Engineer: What surface does the binder cover, and what are we starting from?

Analyst: It covers a patch of strands and neighbouring loops on a cyanobacterial FHA domain-containing protein, where hydrophobic side chains lie among polar and charged ones. The structures and outcomes here all come from computation, and none is an experimental measurement.

Engineer: The target sequence is: MKKSAGNVISDNVLSLPWDALFNNVENDFDVANTVADSILKAKDRCQITPFYVQAVIANSSVFLVSNTGSSETLHLTHAGTCWLLGKSGTCALPVADSTVDPCHAVIRCTPESGFFIADVGSQAGTRLNRRRLVPQKRQALRDGDMIELGELVLEFFVDNFDRVKDPLDACEITYTGYEITYTGMETYPGS

The starting design, a helical minibinder of 65 residues, is: SLEEVVKYLFKKFGIDDSSLFKKILSILSSDDDDSFEKFALLVQNAPDEHFDVVLSAMSILKKRR

Predicted structure:
């Protein structure tokens, strides 16, 4: 029937929670289709660990996608600017690892500073590119960075689907490239 | 005292918001099992200007455990 097999890239790739994606992009099918391919392929960008957090910027909104939980689906956060990482269910990004605190670290995005990470006084500490973070101090977080939450190693990715080429223009709404996605009567590309 | 620690944090980060001060002090004082949940909601919804003081207050709670 219309089962999950059609949306799974490989046997060990988590499925995409489409309802969460649509909610994060205000039910814009063109935007959802544009970003979905990148979300489903994000695992293939990993160099040193199978785990990742992907920041998605689309429609002037930001949300995170991760495979660090214990679910069979990818975890998408709500669109926002601040996300706690940890074992607690109150964290925007649940992390299923015994060395990770209930609330371990926080990722935040602002227009002025971009992405940064801070350790929230964790027991095992947080490392960014193998450098131990001073607790509660903001550290810039960039595409391709390696994050260690205790013993869990993950990679951080940024995918900006807004059309602005210059970071100083990032506050403008842009359409990032799928002209053929979701036009007319058809739900998927094809004219 | 706990109040003095929170006053120090607000001075350190230049925060002058009595509503936020009272909320943080209330969460830290309560010793409820849901204090981390309350801070998680607070930090994840905080405007950037409040982020550092809320984050530092959360680490105080973690040290008391």

How do they fit together?

Analyst: The binder's third helix lies against the target's Trp83, Leu84 and Thr90. Its fourth helix runs from the target's Arg108 and Arg138, past Val120 and Gln136, to Asp101. Each design is compared with the current lead, initially this starting sequence.

Engineer: What does F13N do, in the binder's first helix?

Analyst: Predicted affinity is essentially unchanged. Neither Phe13 nor the smaller, polar Asn keeps a consistent contact with the target here, so the interface has little to gain or lose. The starting design remains the current lead.

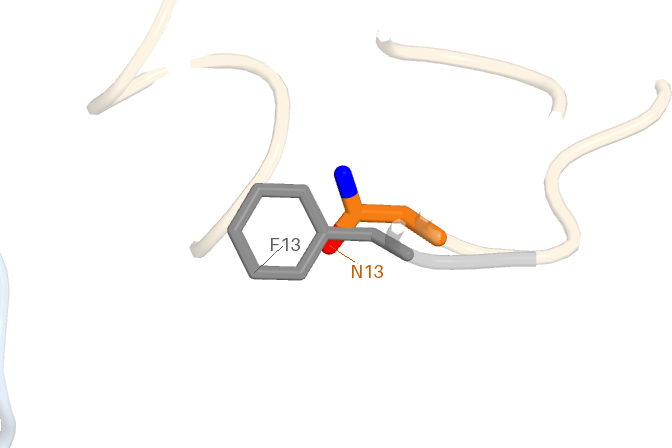
F13N, with the old side chain gray and the new one orange; target residues, blue in these close-ups, are too distant to be drawn. Only one of the repeated predictions is pictured each time, with dashes for its possible hydrogen bonds; the text goes by what most predictions agree on, which may be fewer bonds.

Engineer: And S59I, in the fourth helix?

Analyst: Predicted affinity rises sharply. The binder's Ser59 hydrogen bonds to the target's Gln136. Ile gives up that bond but stays against Gln136 and also reaches the target's Val120. Elsewhere, the binder's Asp52 gains a backbone hydrogen bond with Gln136, and its Lys62 bonds to the Val120 backbone. Covering a hydrophobic spot is probably worth more here than the serine's polar contact. This design becomes the current lead.

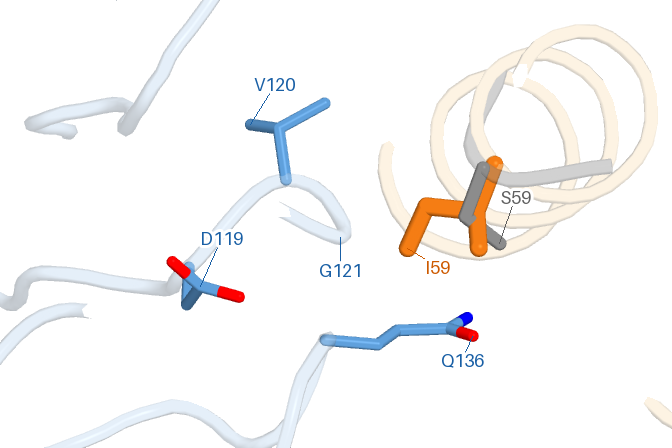
S59I beside the target's Val120, Gly121 and Gln136.

Engineer: What about F51I/D52L, adjacent positions on that helix?

Analyst: The pair is predicted to destabilize the complex severely. In the current lead, the binder's Phe51 nestles among the target's Cys82, Val106, Arg108, Phe116 and Arg138, while its Asp52 forms a salt bridge with Arg138. The mutant cannot be placed reliably, so its contacts are unknown. Losing the ring, the charge or both could be responsible.

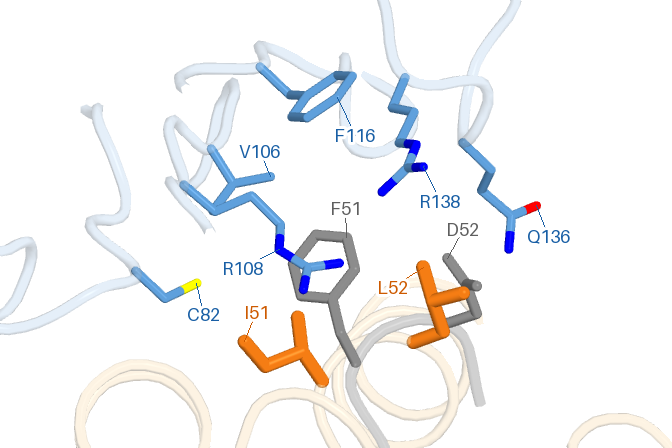
F51I/D52L with the target's Cys82, Val106, Arg108, Phe116, Gln136 and Arg138.

Engineer: How does E37D fare, in the third helix?

Analyst: Predicted affinity holds about level. The binder's Glu37 rests against the target's Thr90. The shorter Asp keeps that contact and adds hydrogen bonds to the target's Ser88 and Thr90. Such bonds may do little more than replace bonds to water. The mutation is not carried forward.

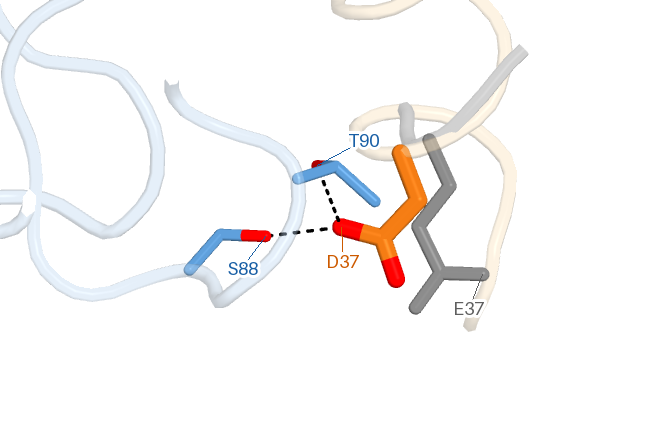
E37D near the target's Ser88 and Thr90.

Engineer: What happens with I59Y?

Analyst: There is a large fall in predicted affinity. The binder's Tyr59 touches the target's Gly121, Pro135 and Gln136, but misses Val120, which Ile covers. The binder's Met58 also leaves Val120, and its Lys62 loses the bond to that residue's backbone. The ring seems too bulky to sit where the compact branched chain does, so Ile stays.

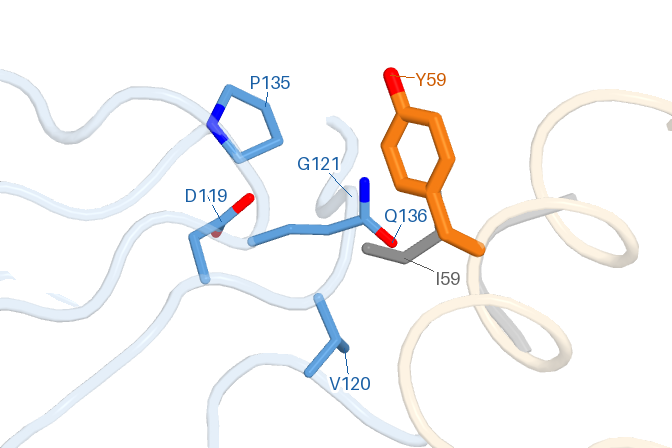
I59Y among the target's Val120, Gly121, Pro135 and Gln136.

Engineer: And K62E, near the end of the fourth helix?

Analyst: Predicted affinity drops steeply. The binder's Lys62 forms a salt bridge with the target's Asp101, hydrogen bonds to the backbone of Cys103 and Val120, and lies against Val120. Glu keeps none of this and puts a negative charge close to Asp101. Attraction presumably turns into repulsion, and a carboxylate cannot donate hydrogen bonds to backbone carbonyls.

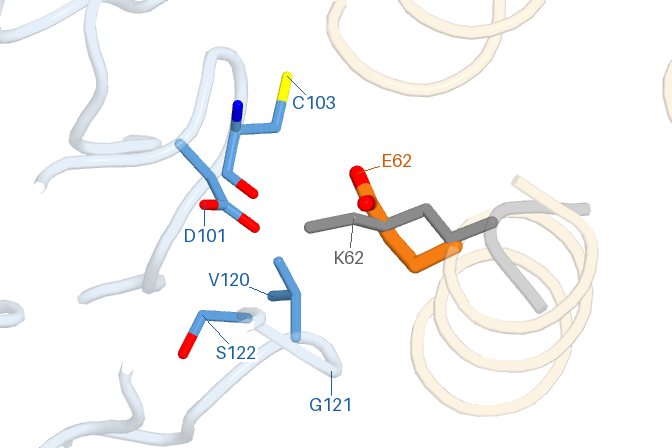
K62E with the target's Asp101, Cys103 and Val120.

Engineer: What does F51W give?

Analyst: It is predicted to destabilize the complex strongly. The binder's Trp51 still meets the target's Val106, Arg108 and Arg138, and adds Ala118, but it loses the contacts that Phe makes with Cys82 and Phe116. The larger ring system probably cannot settle into the same pocket, so being aromatic is not enough.

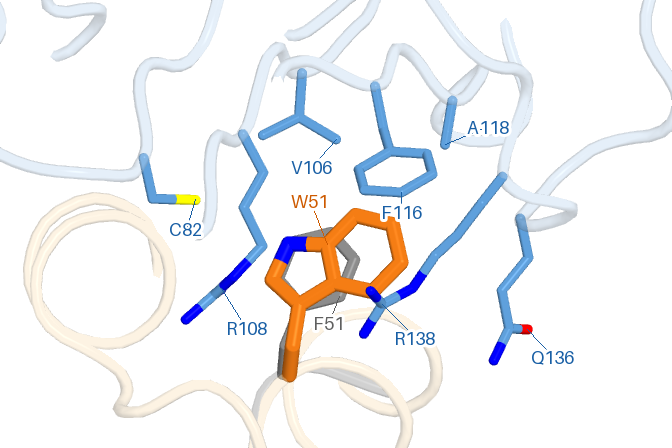
F51W among the target's Cys82, Val106, Arg108, Phe116, Ala118 and Arg138.

Engineer: How about E37F/F51S?

Analyst: Predicted affinity falls a long way. The binder's Phe37 touches the target's Thr90, as Glu does. Its Ser51, however, only grazes the target's Cys82 and Arg108, and the binder's Ala46 loses its backbone hydrogen bond with Arg108. A vacated pocket is the likelier cause, given the contacts, although the mutations are not separated here.

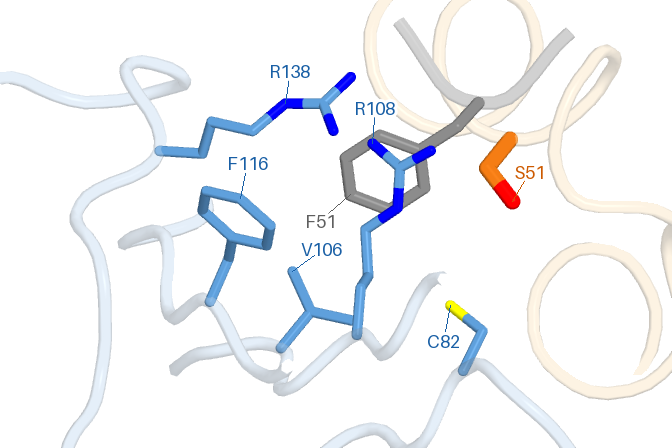
F51S with the target's Cys82, Val106, Arg108, Phe116 and Arg138.

Engineer: What is the result for K62Y?

Analyst: The complex is predicted to be much less stable. The binder's Tyr62 hydrogen bonds to the target's Asp101 and lies against Gly121 and Ser122. It lacks the salt bridge that Lys makes, along with the bonds to the target's Cys103 and Val120 backbone. Together with the Glu result, this suggests that the site wants a positive, hydrogen-donating tip, and that removing repulsion alone does not suffice.

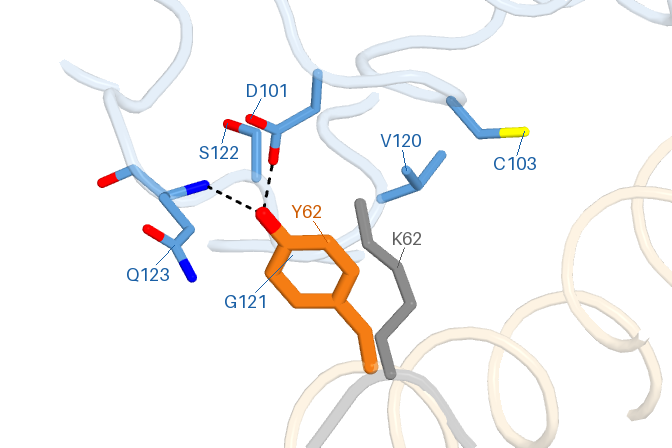
K62Y beside the target's Asp101, Cys103, Val120, Gly121 and Ser122.

Engineer: And L55F, in the middle of the fourth helix?

Analyst: Predicted affinity falls. The binder's Leu55 touches the target's Val120 and Gln136, and Phe extends this to Val106 and Ala118. Further along, though, the binder's Ala46 loses its backbone bond with the target's Arg108, and its Asp48 loses contact with Thr110 and the salt bridge to Arg138. The added bulk may shift the helix, costing more than the ring gains.

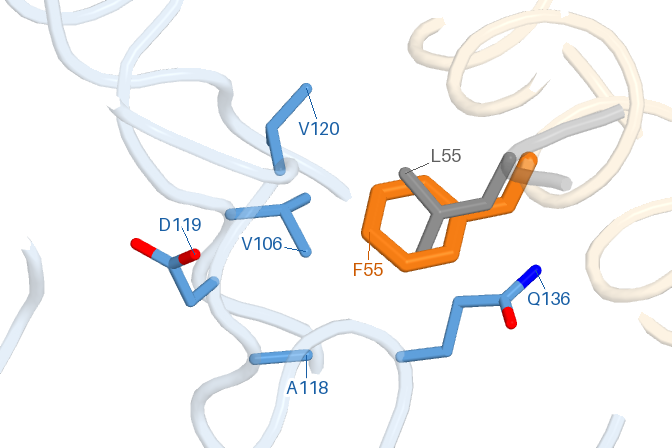
L55F with the target's Val106, Ala118, Val120 and Gln136.

Engineer: What does A46E do, in the loop before that helix?

Analyst: It makes no appreciable difference to predicted affinity. The binder's residue 46 hydrogen bonds to the target's Arg108 through its own backbone, which Glu does just as Ala does. The new carboxylate finds no partner, which likely explains the indifference. The current lead still carries only S59I.

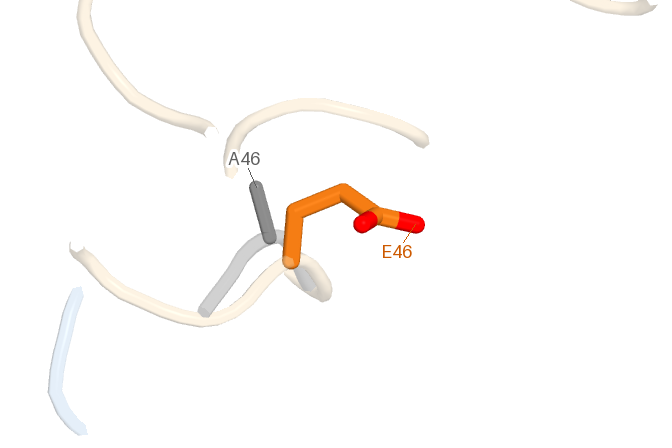
A46E, with no target residue near enough to be drawn.

Engineer: How does A40W/I59K turn out?

Analyst: These mutations are predicted to destabilize the complex greatly. The binder's Ala40, in the third helix, only brushes the target, whereas Trp presses against the target's Cys82, Trp83 and Leu84. Meanwhile the binder's Val43 and Gln44 lose their hold on Leu84. Lys59 on the binder still reaches the target's Val120 and Gln136, and adds Gly121, but brings a charge with no salt bridge. Crowding by Trp, the unpaired charge or both may be at fault.

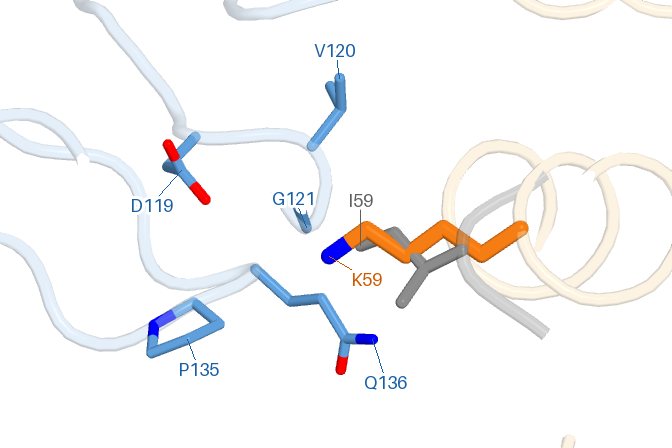
I59K near the target's Val120, Gly121 and Gln136.

Engineer: What about L55V?

Analyst: Predicted affinity rises. The binder's Val55 keeps contact with the target's Gln136 but, unlike Leu, does not reach Val120. The binder's Ile59 now touches the target's Pro135, and its Asp52 trades a backbone bond with Gln136 for a side-chain one, while its Ser56 loses a bond to Gln136. Since Phe goes the other way, a smaller residue plausibly lets the helix sit better. The current lead is now S59I/L55V.

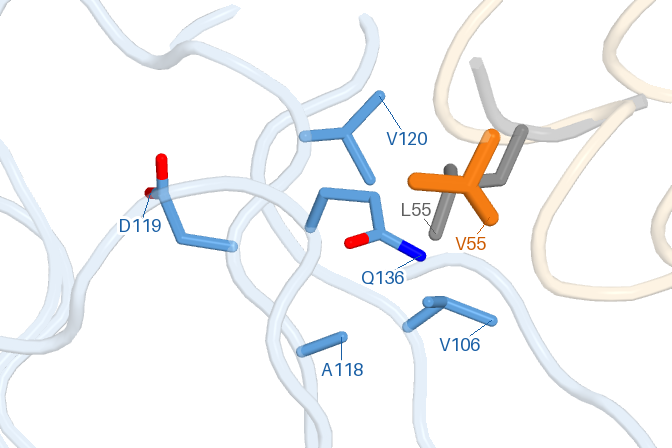
L55V with the target's Val106, Ala118, Val120 and Gln136.

Engineer: And D52P?

Analyst: The fall in predicted affinity is large. The binder's Asp52 hydrogen bonds to the target's Gln136 and pairs with Arg138. Pro makes only a glancing contact with Gln136, and the binder's Phe51 loses touch with Arg138 too. Proline also lacks the backbone hydrogen that a helix uses, so distortion may add to the loss of the charge.

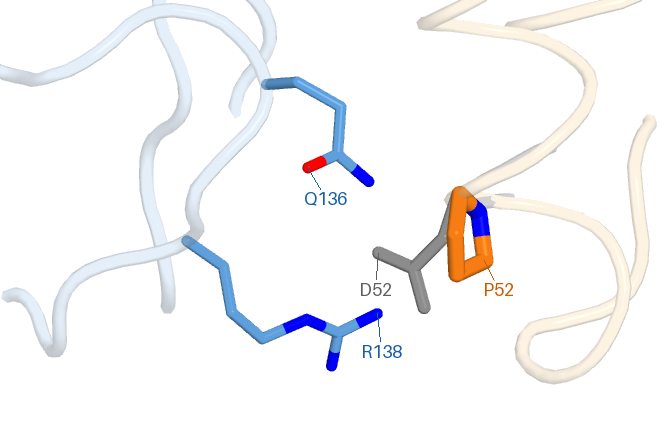
D52P beside the target's Gln136 and Arg138.

Engineer: What comes of I15V/F36L?

Analyst: The pair is predicted to stabilize the complex. The binder's residue 15, in a loop, has no lasting target contact as Ile or Val. In the third helix, Phe36 has none either, but Leu36 meets the target's Cys103. The binder's Lys62 also stops leaning on the target's Val120. The new hydrophobic contact is a plausible reason, though an effect within the binder's own fold is possible and neither mutation appears alone. Both join the current lead.

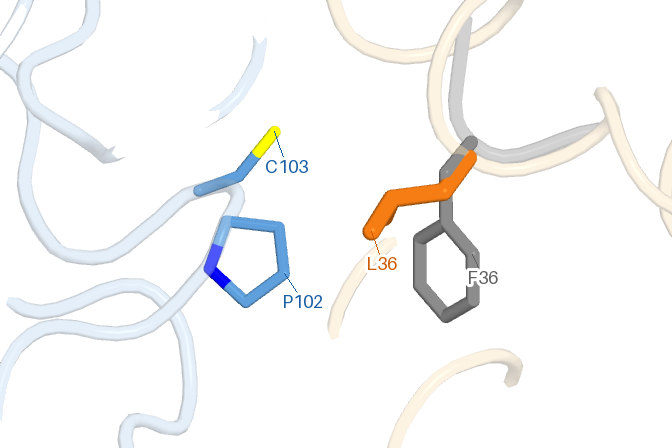
F36L near the target's Pro102 and Cys103.

Engineer: How does Q44K fare, in the third helix?

Analyst: It lowers predicted affinity. The binder's Gln44 lies against the target's Trp83 and Leu84 and hydrogen bonds to the backbone of Leu84, Thr90 and Ala92. Lys loses all of that and merely skims the target's Cys82. An amide can both donate and accept hydrogen bonds, whereas Lys only donates, which probably makes it a poor match for this stretch of backbone.

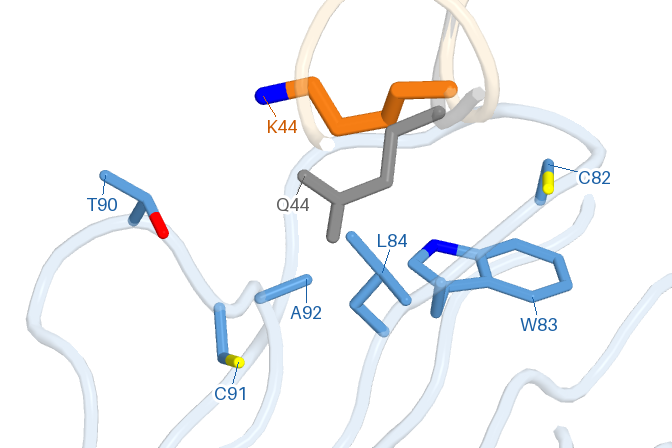
Q44K with the target's Cys82, Trp83, Leu84, Thr90 and Ala92.

Engineer: And D48M, at the start of the fourth helix?

Analyst: Predicted affinity stays about where it is. The binder's Asp48 forms salt bridges with the target's Arg108 and Arg138. Met gives these up, but lies along both arginines and touches the target's Phe116. Nonpolar contact apparently makes up for the lost charge pairs, so a salt bridge is not always indispensable. The current lead keeps Asp.

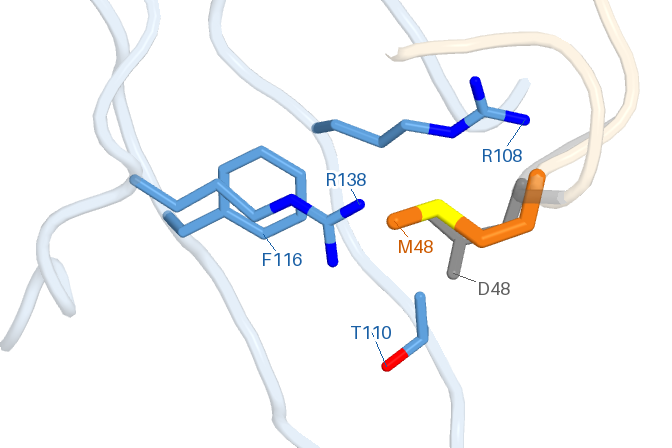
D48M among the target's Arg108, Thr110, Phe116 and Arg138.

Engineer: What does D52H do?

Analyst: It is predicted to destabilize the complex. The binder's His52 hydrogen bonds to the target's Arg138 and rests against it, with a backbone bond to Gln136, but the salt bridge is gone. The binder's Phe51 also slips off the target's Cys82. His retains polar contacts that Pro cannot make, which may explain its milder cost, yet both results point to a preference for negative charge here.

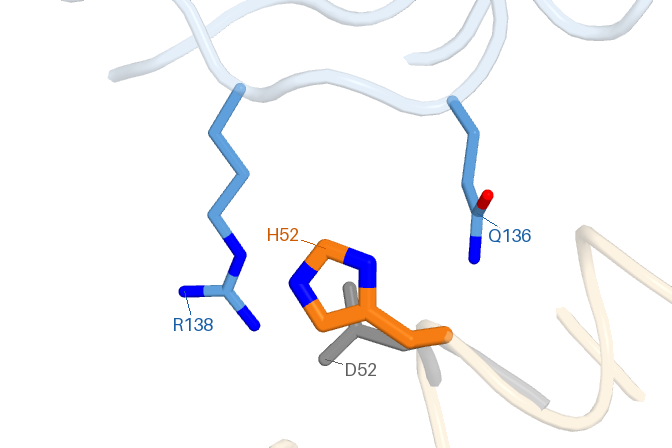
D52H beside the target's Gln136 and Arg138.

Engineer: Which design comes out best overall?

Analyst: The one carrying I15V/F36L/L55V/S59I. Its predicted affinity is far above that of the start, and its interface is modelled with confidence. Its sequence is: SLEEVVKYLFKKFGVDDSSLFKKILSILSSDDDDSLEKFALLVQNAPDEHFDVVVSAMIILKKRR

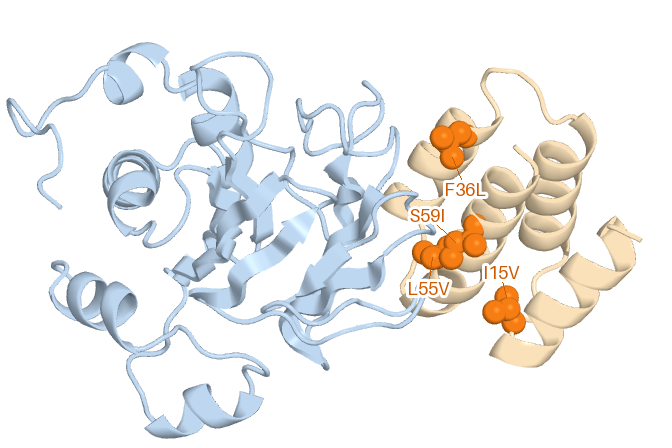
The whole final complex, with the target pale blue, the binder pale orange and the side chains that differ from the start as orange spheres.

Engineer: So what does this target want from a binder?

Analyst: The predictions favor a closely fitted fourth helix. They want Phe at binder position 51, in the pocket around the target's Val106 and Phe116, a compact hydrophobic Ile at 59 against Val120, and a small Val at 55 beside Gln136. Around these, they favor binder Asp52 facing the target's Arg138, binder Lys62 facing Asp101, and binder Gln44 bonding to the backbone around Leu84. Leu36 on the binder, against the target's Cys103, is favored only as part of a pair with Val15.

Binder positions 13, 37, 46 and 48 tolerate the single substitutions seen here. The predictions argue against larger rings at 51, 55 and 59, against giving up the charges at 52 and 62, and against Lys in place of the amide at 44.